Reshaping a nanobody against a Streptomyces DUF4352 protein

The target, a DUF4352 domain-containing protein from Streptomyces: MSVTVVSAKYVTPAEVGTTNKPQGQYVELTLTMKDTGKSPARVMTYGNLKWEDSSTAAQDVTTLEGVGTGASLDTEYKPGQSVTGKLVLDVARKGGVLSYTYTEDPDAEAVFKVKLPSA

The starting binder, a 124-residue nanobody: QVKLEESGGGSVQTGGSLRLTCAASGRTDSILSVGWFRQAPGKEREFVSGILWSGPPTGYADSVKGRFTISRDNAKNTVDLQMNSLKPEDTAIYYCAAKVPVSEGGRRGVEYYWGQGTQVTVSS

Folding the sequences together gives this model.
């Protein structure tokens, strides 16, 4: 899998059409995901993203339902297929790194990482 | 609700093999992934292996790579852990856990459902 960050910006509840306040900070990501391998790949962002920074160990993040446009990122990709889509995440603080992993393996290398804008 | 039930534990000699089965019931169509974890006495629970509910890819802890194989049977809603070349340090209670999405207040996160555990004992 190849991931391109098209944009990453911090947003307010109003900007994304919700009355739910974040527990930390909402971030809106626009990502292009592409299967660059020889085999199909399945992506499921809404259960496999963790956030961390220099003072906080990796923790699960929540995604905001009903937000985003276009095709869902969470689908099976055949070799050469790509999707561009949006996510809104609740992260503990501005900054840090998002990591996508397949499982709860603490020693697995992330499939991809996204460095979030600094505060 | 998702319920998990482990089976296949027991006692074997060093170098032996066991096959653990995690049987899932309830809302199994909502499962994202299933993992096997283990806990030895006086130690923290550790990740052993995991698989997406949709199938590969799979993951393994370094300590079990090449010896353990995780697999899923879609028709039976089971996830198996084939454990070969067992060592005394593999002795632990083995748990399976399902990662399931949960929606609360317009947000989607995850919740983990755990089985009761099955004992694996490897003697020297």
């Amino acid at each position: 899998m190849s991931v391109t960050v098209v944009s990453a910006k911090y947003v307010t509840p109003a900007e994304v059409g919700t009355t739910n306040k974040p527990q930390g900070q909402y971030v809106e990501l626009t990502l292009t995901m592409k299967d660059t391998g020889k085999s199909p790949a399945r992506v499921m962002t809404y259960g496999n993203l963790k956030w961390e920074d220099s003072s906080t160990a990796a923790q699960d993040v929540t995604t905001l339902e009903g937000v985003g446009t276009g095709a869902s990122l969470d689908t099976e990709y055949k070799p050469g297929q790509s999707v561009t889509g949006k996510l809104v995440l609740d992260v503990a603080r501005k900054g840090g790194v998002l990591s996508y992993t397949y499982t709860e393996d603490p020693d697995a290398e992330a499939v991809f990482k996204v460095k979030l804008p600094s505060a | 609700q998702v319920k998990l039930e482990e089976s296949g534990g027991g006692s074997v000699q060093t170098g032996g093999s066991l096959r653990l089965t995690c049987a899932a019931s309830g809302r199994t169509d909502s499962i994202l992934s299933v993992g096997w974890f283990r806990q030895a006495p006086g130690k923290e629970r550790e990740f052993v292996s995991g698989i997406l509910w949709s199938g590969p890819p799979t993951g393994y802890a370094d300590s079990v790579k090449g010896r353990f194989t995780i697999s899923r049977d879609n028709a039976k809603n089971t996830v198996d852990l084939q454990m070969n070349s067992l060592k005394p340090e593999d002795t632990a209670i083995y748990y399976c856990a399902a990662k399931v999405p949960v929606s609360e207040g317009g947000r989607r996160g995850v919740e983990y459902y755990w089985g009761q555990g099955t004992q694996v004992t490897v003697s020297s």

The site consists mostly of target loops, around Asn20, Tyr46, Asp60 to Glu65 and Tyr102 to Ala108, and is rich in acidic side chains. The binder meets it largely through its third binding loop, CDR3. Numbering is sequential along each chain and follows no antibody scheme. All structures and effects on binding described here are computed predictions, not measurements.

Each step makes substitutions in the parent sequence, the best binder so far. Substituted residues always belong to the binder, and their contact partners to the target.

1. Q: What do L32K and G105T do, given that Leu32 rests on target Met44 and Tyr46 and the Gly105 backbone hydrogen-bonds to Asn20? A: Computed binding goes down. No reliable pose emerges, so contacts cannot explain the drop, and either substitution could be responsible.

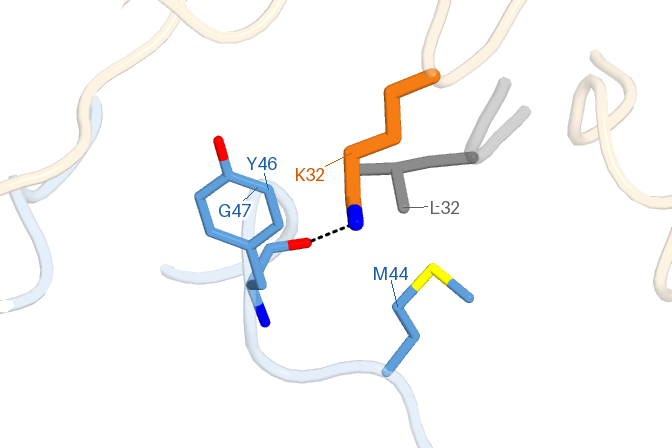
L32K beside target Met44, Tyr46 and Gly47, with the old side chain gray, the new one orange and target residues blue. Here and below, any dashes link polar atoms that lie close in one sampled model; the discussion ignores those that don't recur across predictions.

2. Q: Gly50 has no stable partner, while Arg108 lies against target Tyr46, forms a salt bridge with Glu65 and bonds backbone to backbone with Thr63. What follows from G50H and R108Y? A: The variant ranks about level with the parent sequence, which stays. Its placement is too uncertain to interpret.

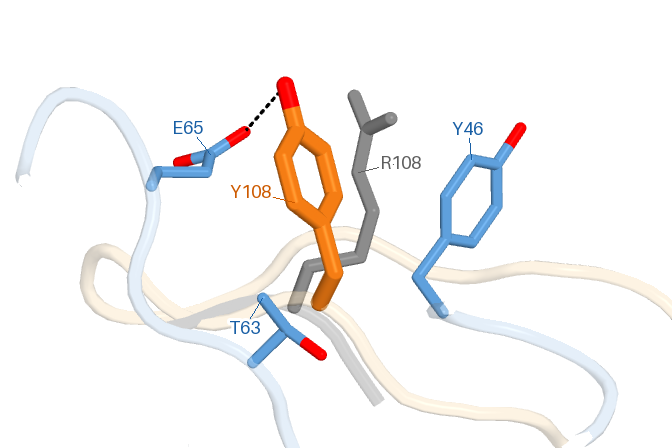
R108Y with target Tyr46, Thr63 and Glu65.

3. Q: How do G105K, R107K and V110I fare? Gly105 bonds to target Asn20, Val110 touches Gly47 and Asp60, and Arg107 pairs with Asp90 while hydrogen-bonding to Tyr26 and the Lys21 backbone. A: The score hardly moves, and none is kept. Lys105 retains the backbone bond and Ile110 touches only Gly47. Lys107 preserves the Asp90 and Lys21 links, suggesting that another long, positive side chain can serve here.

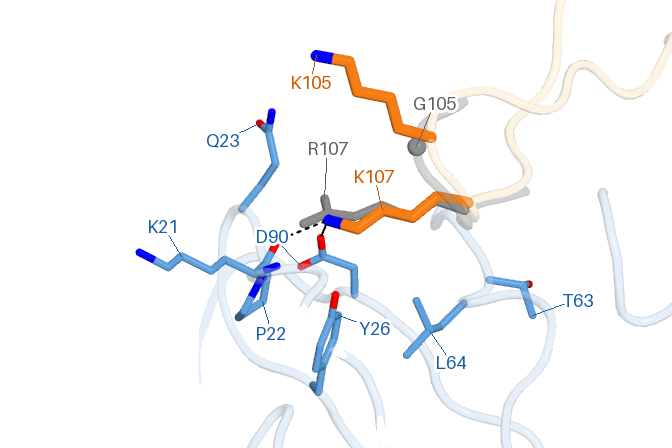
R107K and G105K, with target residues including Lys21, Tyr26 and Asp90.

4. Q: Leu52 in CDR2 only grazes target Met44, Asn48 and Tyr102. What happens with L52Y? A: Predicted binding is essentially unchanged, so leucine stays. The modelled complex is too uncertain to say where the ring sits.

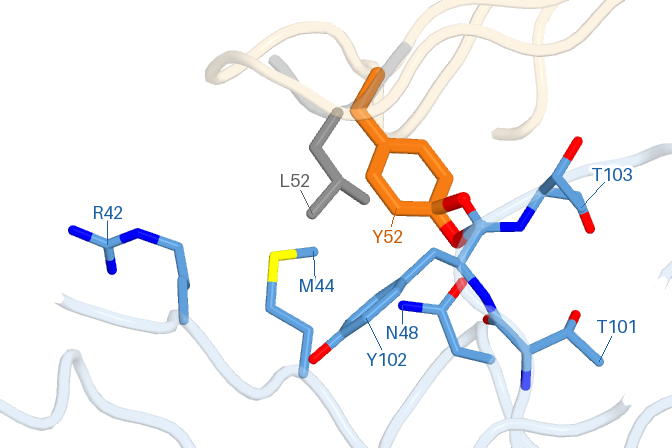
L52Y near target Met44, Asn48 and Tyr102.

5. Q: Lys99 pairs with target Glu104 and hydrogen-bonds to Gly47 and Asn48, while Arg107 holds Asp90, Tyr26 and Lys21. What comes of K99E with R107G? A: The design scores about the same and is not adopted. Its pose differs, with Glu99 bonding to target Ser72 and Gly107 making no lasting contact, so the tie does not show that the original salt bridges are dispensable.

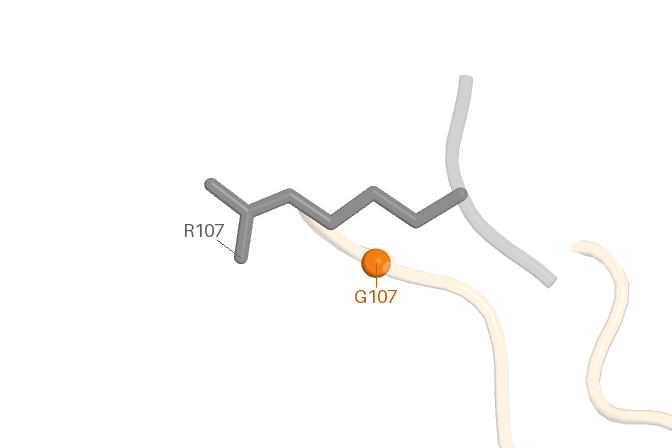
R107G, with the old binder laid onto the new pose and no target residue near enough to draw.

6. Q: What does G59E do at a CDR2 position with no consistent target contact? A: It ranks alongside the parent sequence and is set aside. Glu59 reaches target Thr103 but also nears the negative Asp105, so added packing and repulsion may cancel.

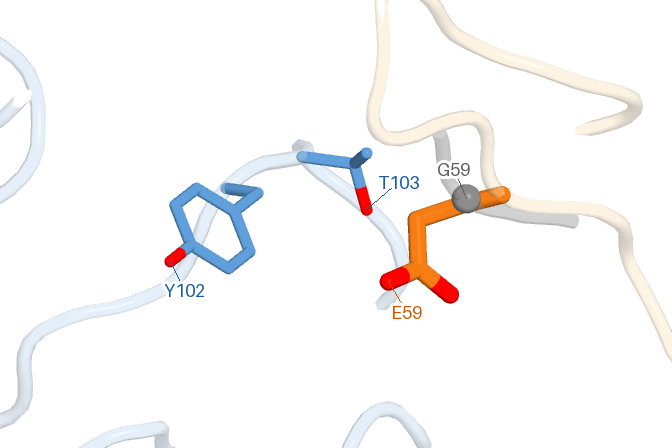
G59E with target Tyr102 and Thr103.

7. Q: Pro57 in CDR2 leans on target Tyr102. How does P57I compare? A: Computed binding holds steady, and proline remains. There is no dependable pose from which to read the isoleucine's contacts.

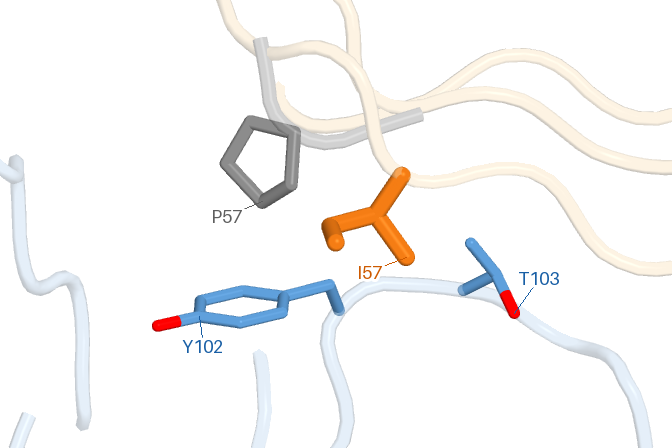
P57I with target Tyr102 and Thr103.

8. Q: What about L32T, L52D and G109R? Leu32 sits on target Met44 and Tyr46, Leu52 brushes Met44, Asn48 and Tyr102, and Gly109 skims Tyr46 and Thr62. A: This combination is inferior by the score. The binder cannot be placed with confidence, leaving the cause open.

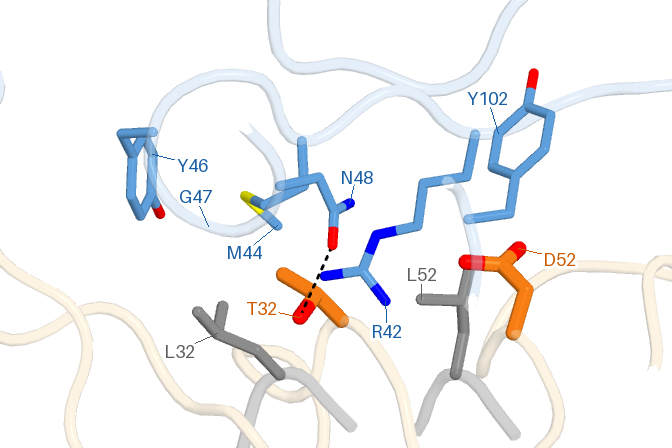
L32T and L52D near target Met44, Tyr46, Asn48 and Tyr102.

9. Q: In CDR2, Pro57 touches target Tyr102, while Gly50 and Gly59 lack steady partners. What do G50D, P57F and G59E do together? A: The design ranks far higher and becomes the parent sequence. Asp50 hydrogen-bonds to target Thr103 and the Glu104 backbone, Phe57 covers Tyr102 and Thr103, and Glu59 lies along Thr103, Ala108 and the like-charged Asp105. Binder Leu52 also settles against Tyr102. Broader coverage of this target loop probably explains the gain. No single substitution can take the credit, and G59E alone makes little difference in step 6.

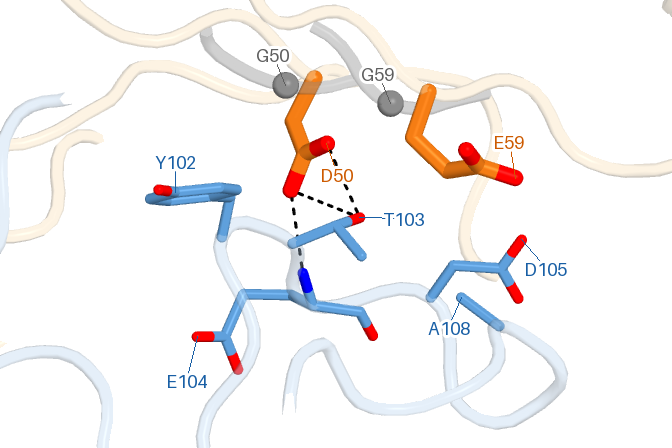
G59E and G50D with target Tyr102 to Asp105 and Ala108.

10. Q: Pro101 in CDR3 rests against target Tyr46. What is the effect of P101R? A: Computed binding goes up, and the substitution is carried forward. Arg101 still meets Tyr46. Binder Lys99 gains a salt bridge to target Asp60, though it loses its Asn48 bond and nears the positive Lys50. Extra positive charge may suit this acidic site, or removing proline may let the loop adjust.

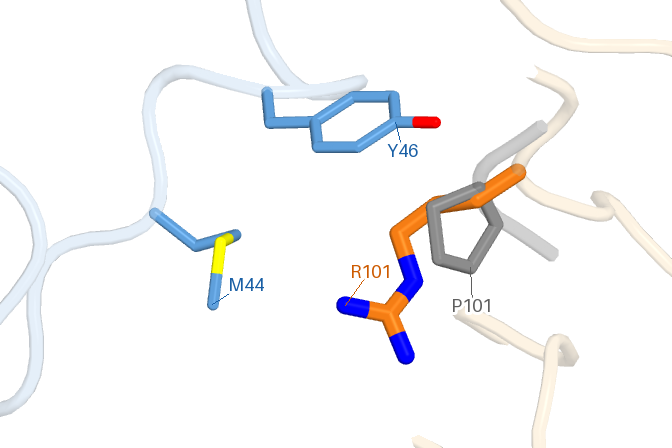
P101R with target Met44 and Tyr46.

11. Q: Phe57 contacts target Tyr102 and Thr103, Arg101 lies on Tyr46, and Gly109 scarcely reaches that same ring. Where do F57I, R101I and G109E leave the design? A: It scores roughly level, so the parent sequence stands. Ile57 keeps only Tyr102, Ile101 keeps Tyr46 and Glu109 meets Thr62, while binder Val102 loses its backbone bond to Tyr46. Gains and losses may offset each other.

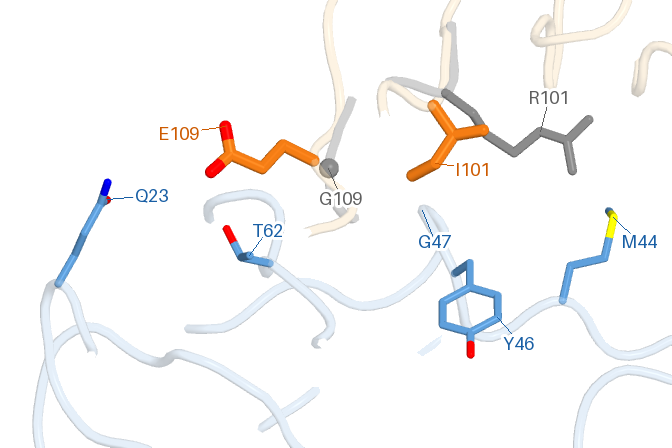
R101I and G109E near target Met44, Tyr46 and Thr62.

12. Q: What results from R101Q and R107T, where Arg101 touches target Tyr46 and Arg107 engages Lys21, Tyr26, Thr62 and Asp90? A: The variant is predicted to bind more weakly. Gln101 stays on Tyr46 and adds a hydrogen bond, but the short Thr107 makes only glancing contacts. Losing the Asp90 salt bridge and its neighboring bonds is a plausible cause, though the two substitutions are not separated.

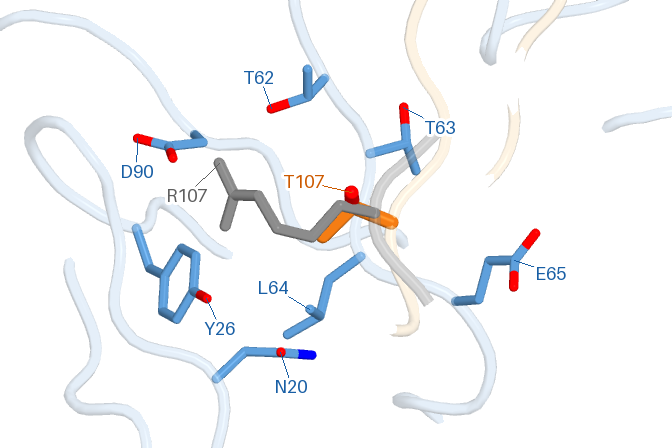
R107T with target residues including Tyr26, Thr62 and Asp90.

13. Q: Leu32 in CDR1 now sits against target Gly47, and Leu52 against Tyr102. How do L32N and L52Y fare? A: The pair is superior by the score and enters the parent sequence. Both new side chains hydrogen-bond to target Asn48, and Tyr52 also presses on Asn48 and Tyr102. Binder Ser103 gains a backbone bond to Tyr46. Polar partners probably suit the Asn48 amide, which leucine cannot bond to. Since L52Y alone is neutral in step 4, any benefit from it seems to depend on its surroundings.

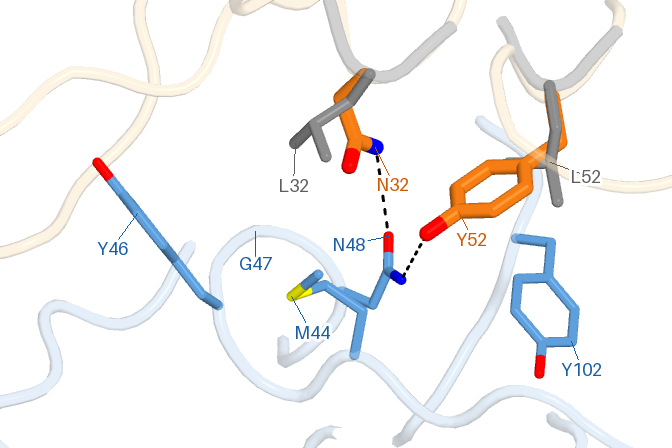
L32N and L52Y near target Gly47, Asn48 and Tyr102.

14. Q: Glu59 lies along target Thr103, Asp105 and Ala108, Arg108 engages Tyr46, Thr63 and Glu65, and Gly109 grazes Tyr46. What do E59G, R108V and G109Q bring? A: The design scores below the parent sequence. Gly59 gives up nearly all contact, Val108 keeps the packing and backbone bond without the salt bridge, and Gln109 reaches Thr62. Binder Val102 and Ser103 lose their backbone bonds to Tyr46. Together these losses likely outweigh the gains.

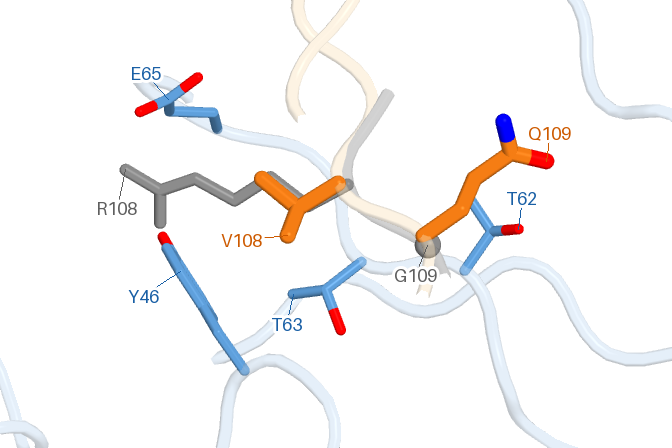
R108V and G109Q with target Tyr46, Thr62, Thr63 and Glu65.

15. Q: Asp50 bonds to target Thr103 and the Glu104 backbone, and Gly106 shares a backbone bond with Glu65. What happens with D50S and G106F? A: Computed binding goes down sharply. Ser50 retains only the Thr103 bond, and binder Glu59 stops packing against Asp105 and Ala108. Phe106 keeps the backbone bond and adds contact with Asn20 and Leu64. A loosened CDR2 may be responsible, as may strain from replacing a flexible glycine in CDR3.

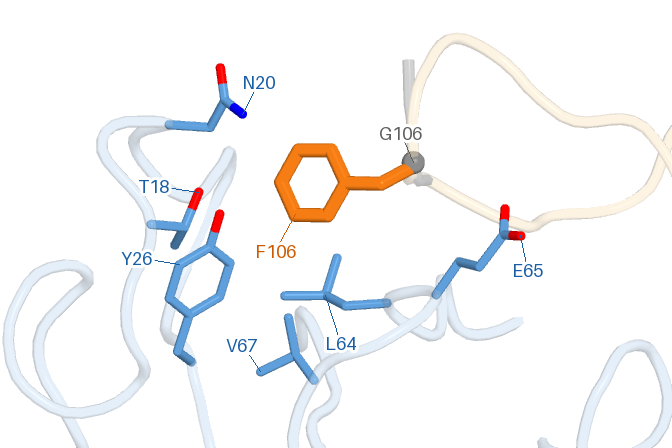
G106F near target Asn20, Leu64 and Glu65.

16. Q: What about V102A, G106S and R108Y? The old residues bond through their backbones to target Tyr46, Glu65 and Thr63 respectively, and Arg108 also pairs with Glu65. A: The variant ranks lower. Ser106 adds a bond to Asn20, but Ala102 disengages and Tyr108 cannot form the salt bridge. Binder Ser103 and Gly105 lose hydrogen bonds too, suggesting that this stretch of CDR3 sits less snugly.

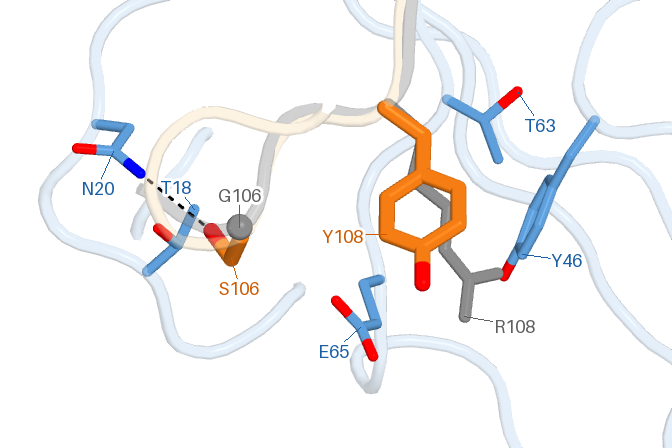
R108Y and G106S near target Asn20, Tyr46, Thr63 and Glu65.

17. Q: Asp50 holds target Thr103 and Glu104, Arg108 meets Tyr46, Thr63 and Glu65, and Gly109 brushes Tyr46. How do D50S, R108F and G109P compare? A: The design scores far below the parent sequence, with no trustworthy pose to explain why. D50S appears in both large drops, which hints that Asp50 matters, although it is never changed alone.

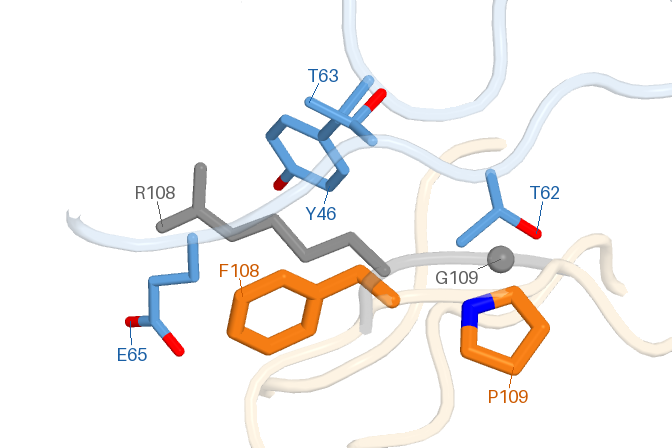
R108F and G109P with target Tyr46, Thr62, Thr63 and Glu65.

The best design comes from step 13 and carries L32N, G50D, L52Y, P57F, G59E and P101R. It ranks far higher than the start, and its interface is predicted with confidence.

Its sequence: QVKLEESGGGSVQTGGSLRLTCAASGRTDSINSVGWFRQAPGKEREFVSDIYWSGPFTEYADSVKGRFTISRDNAKNTVDLQMNSLKPEDTAIYYCAAKVRVSEGGRRGVEYYWGQGTQVTVSS

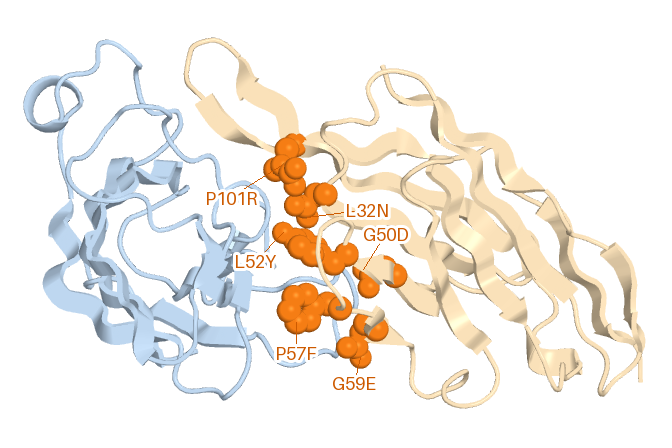
The whole final complex, with the target pale blue, the binder pale orange and side chains that differ from the start as orange spheres.

On this target, the predictions favor a positively charged CDR3. Binder Lys99 pairs with target Asp60 and Glu104, binder Arg107 with Asp90, and binder Arg108 with Glu65, and lysine appears tolerable at 107. Binder Arg101 rests on target Tyr46, binder Tyr112 bonds to Asp60 and Glu104, and backbone bonds from binder positions 102, 103, 105, 106 and 108 seat the loop.

Beyond CDR3, they favor polar and aromatic side chains in combination. Binder Asp50 hydrogen-bonds to the target loop that begins at Tyr102, while binder Phe47, Phe57 and Glu59 pack along it. Binder Asn32 and Tyr52 supply hydrogen bonds to target Asn48.

They disfavor combinations that shorten binder Asp50 or Glu59, remove the charge at 107 or 108 in this pose, or replace Gly106. These cautions come from grouped substitutions, so each position's share remains uncertain.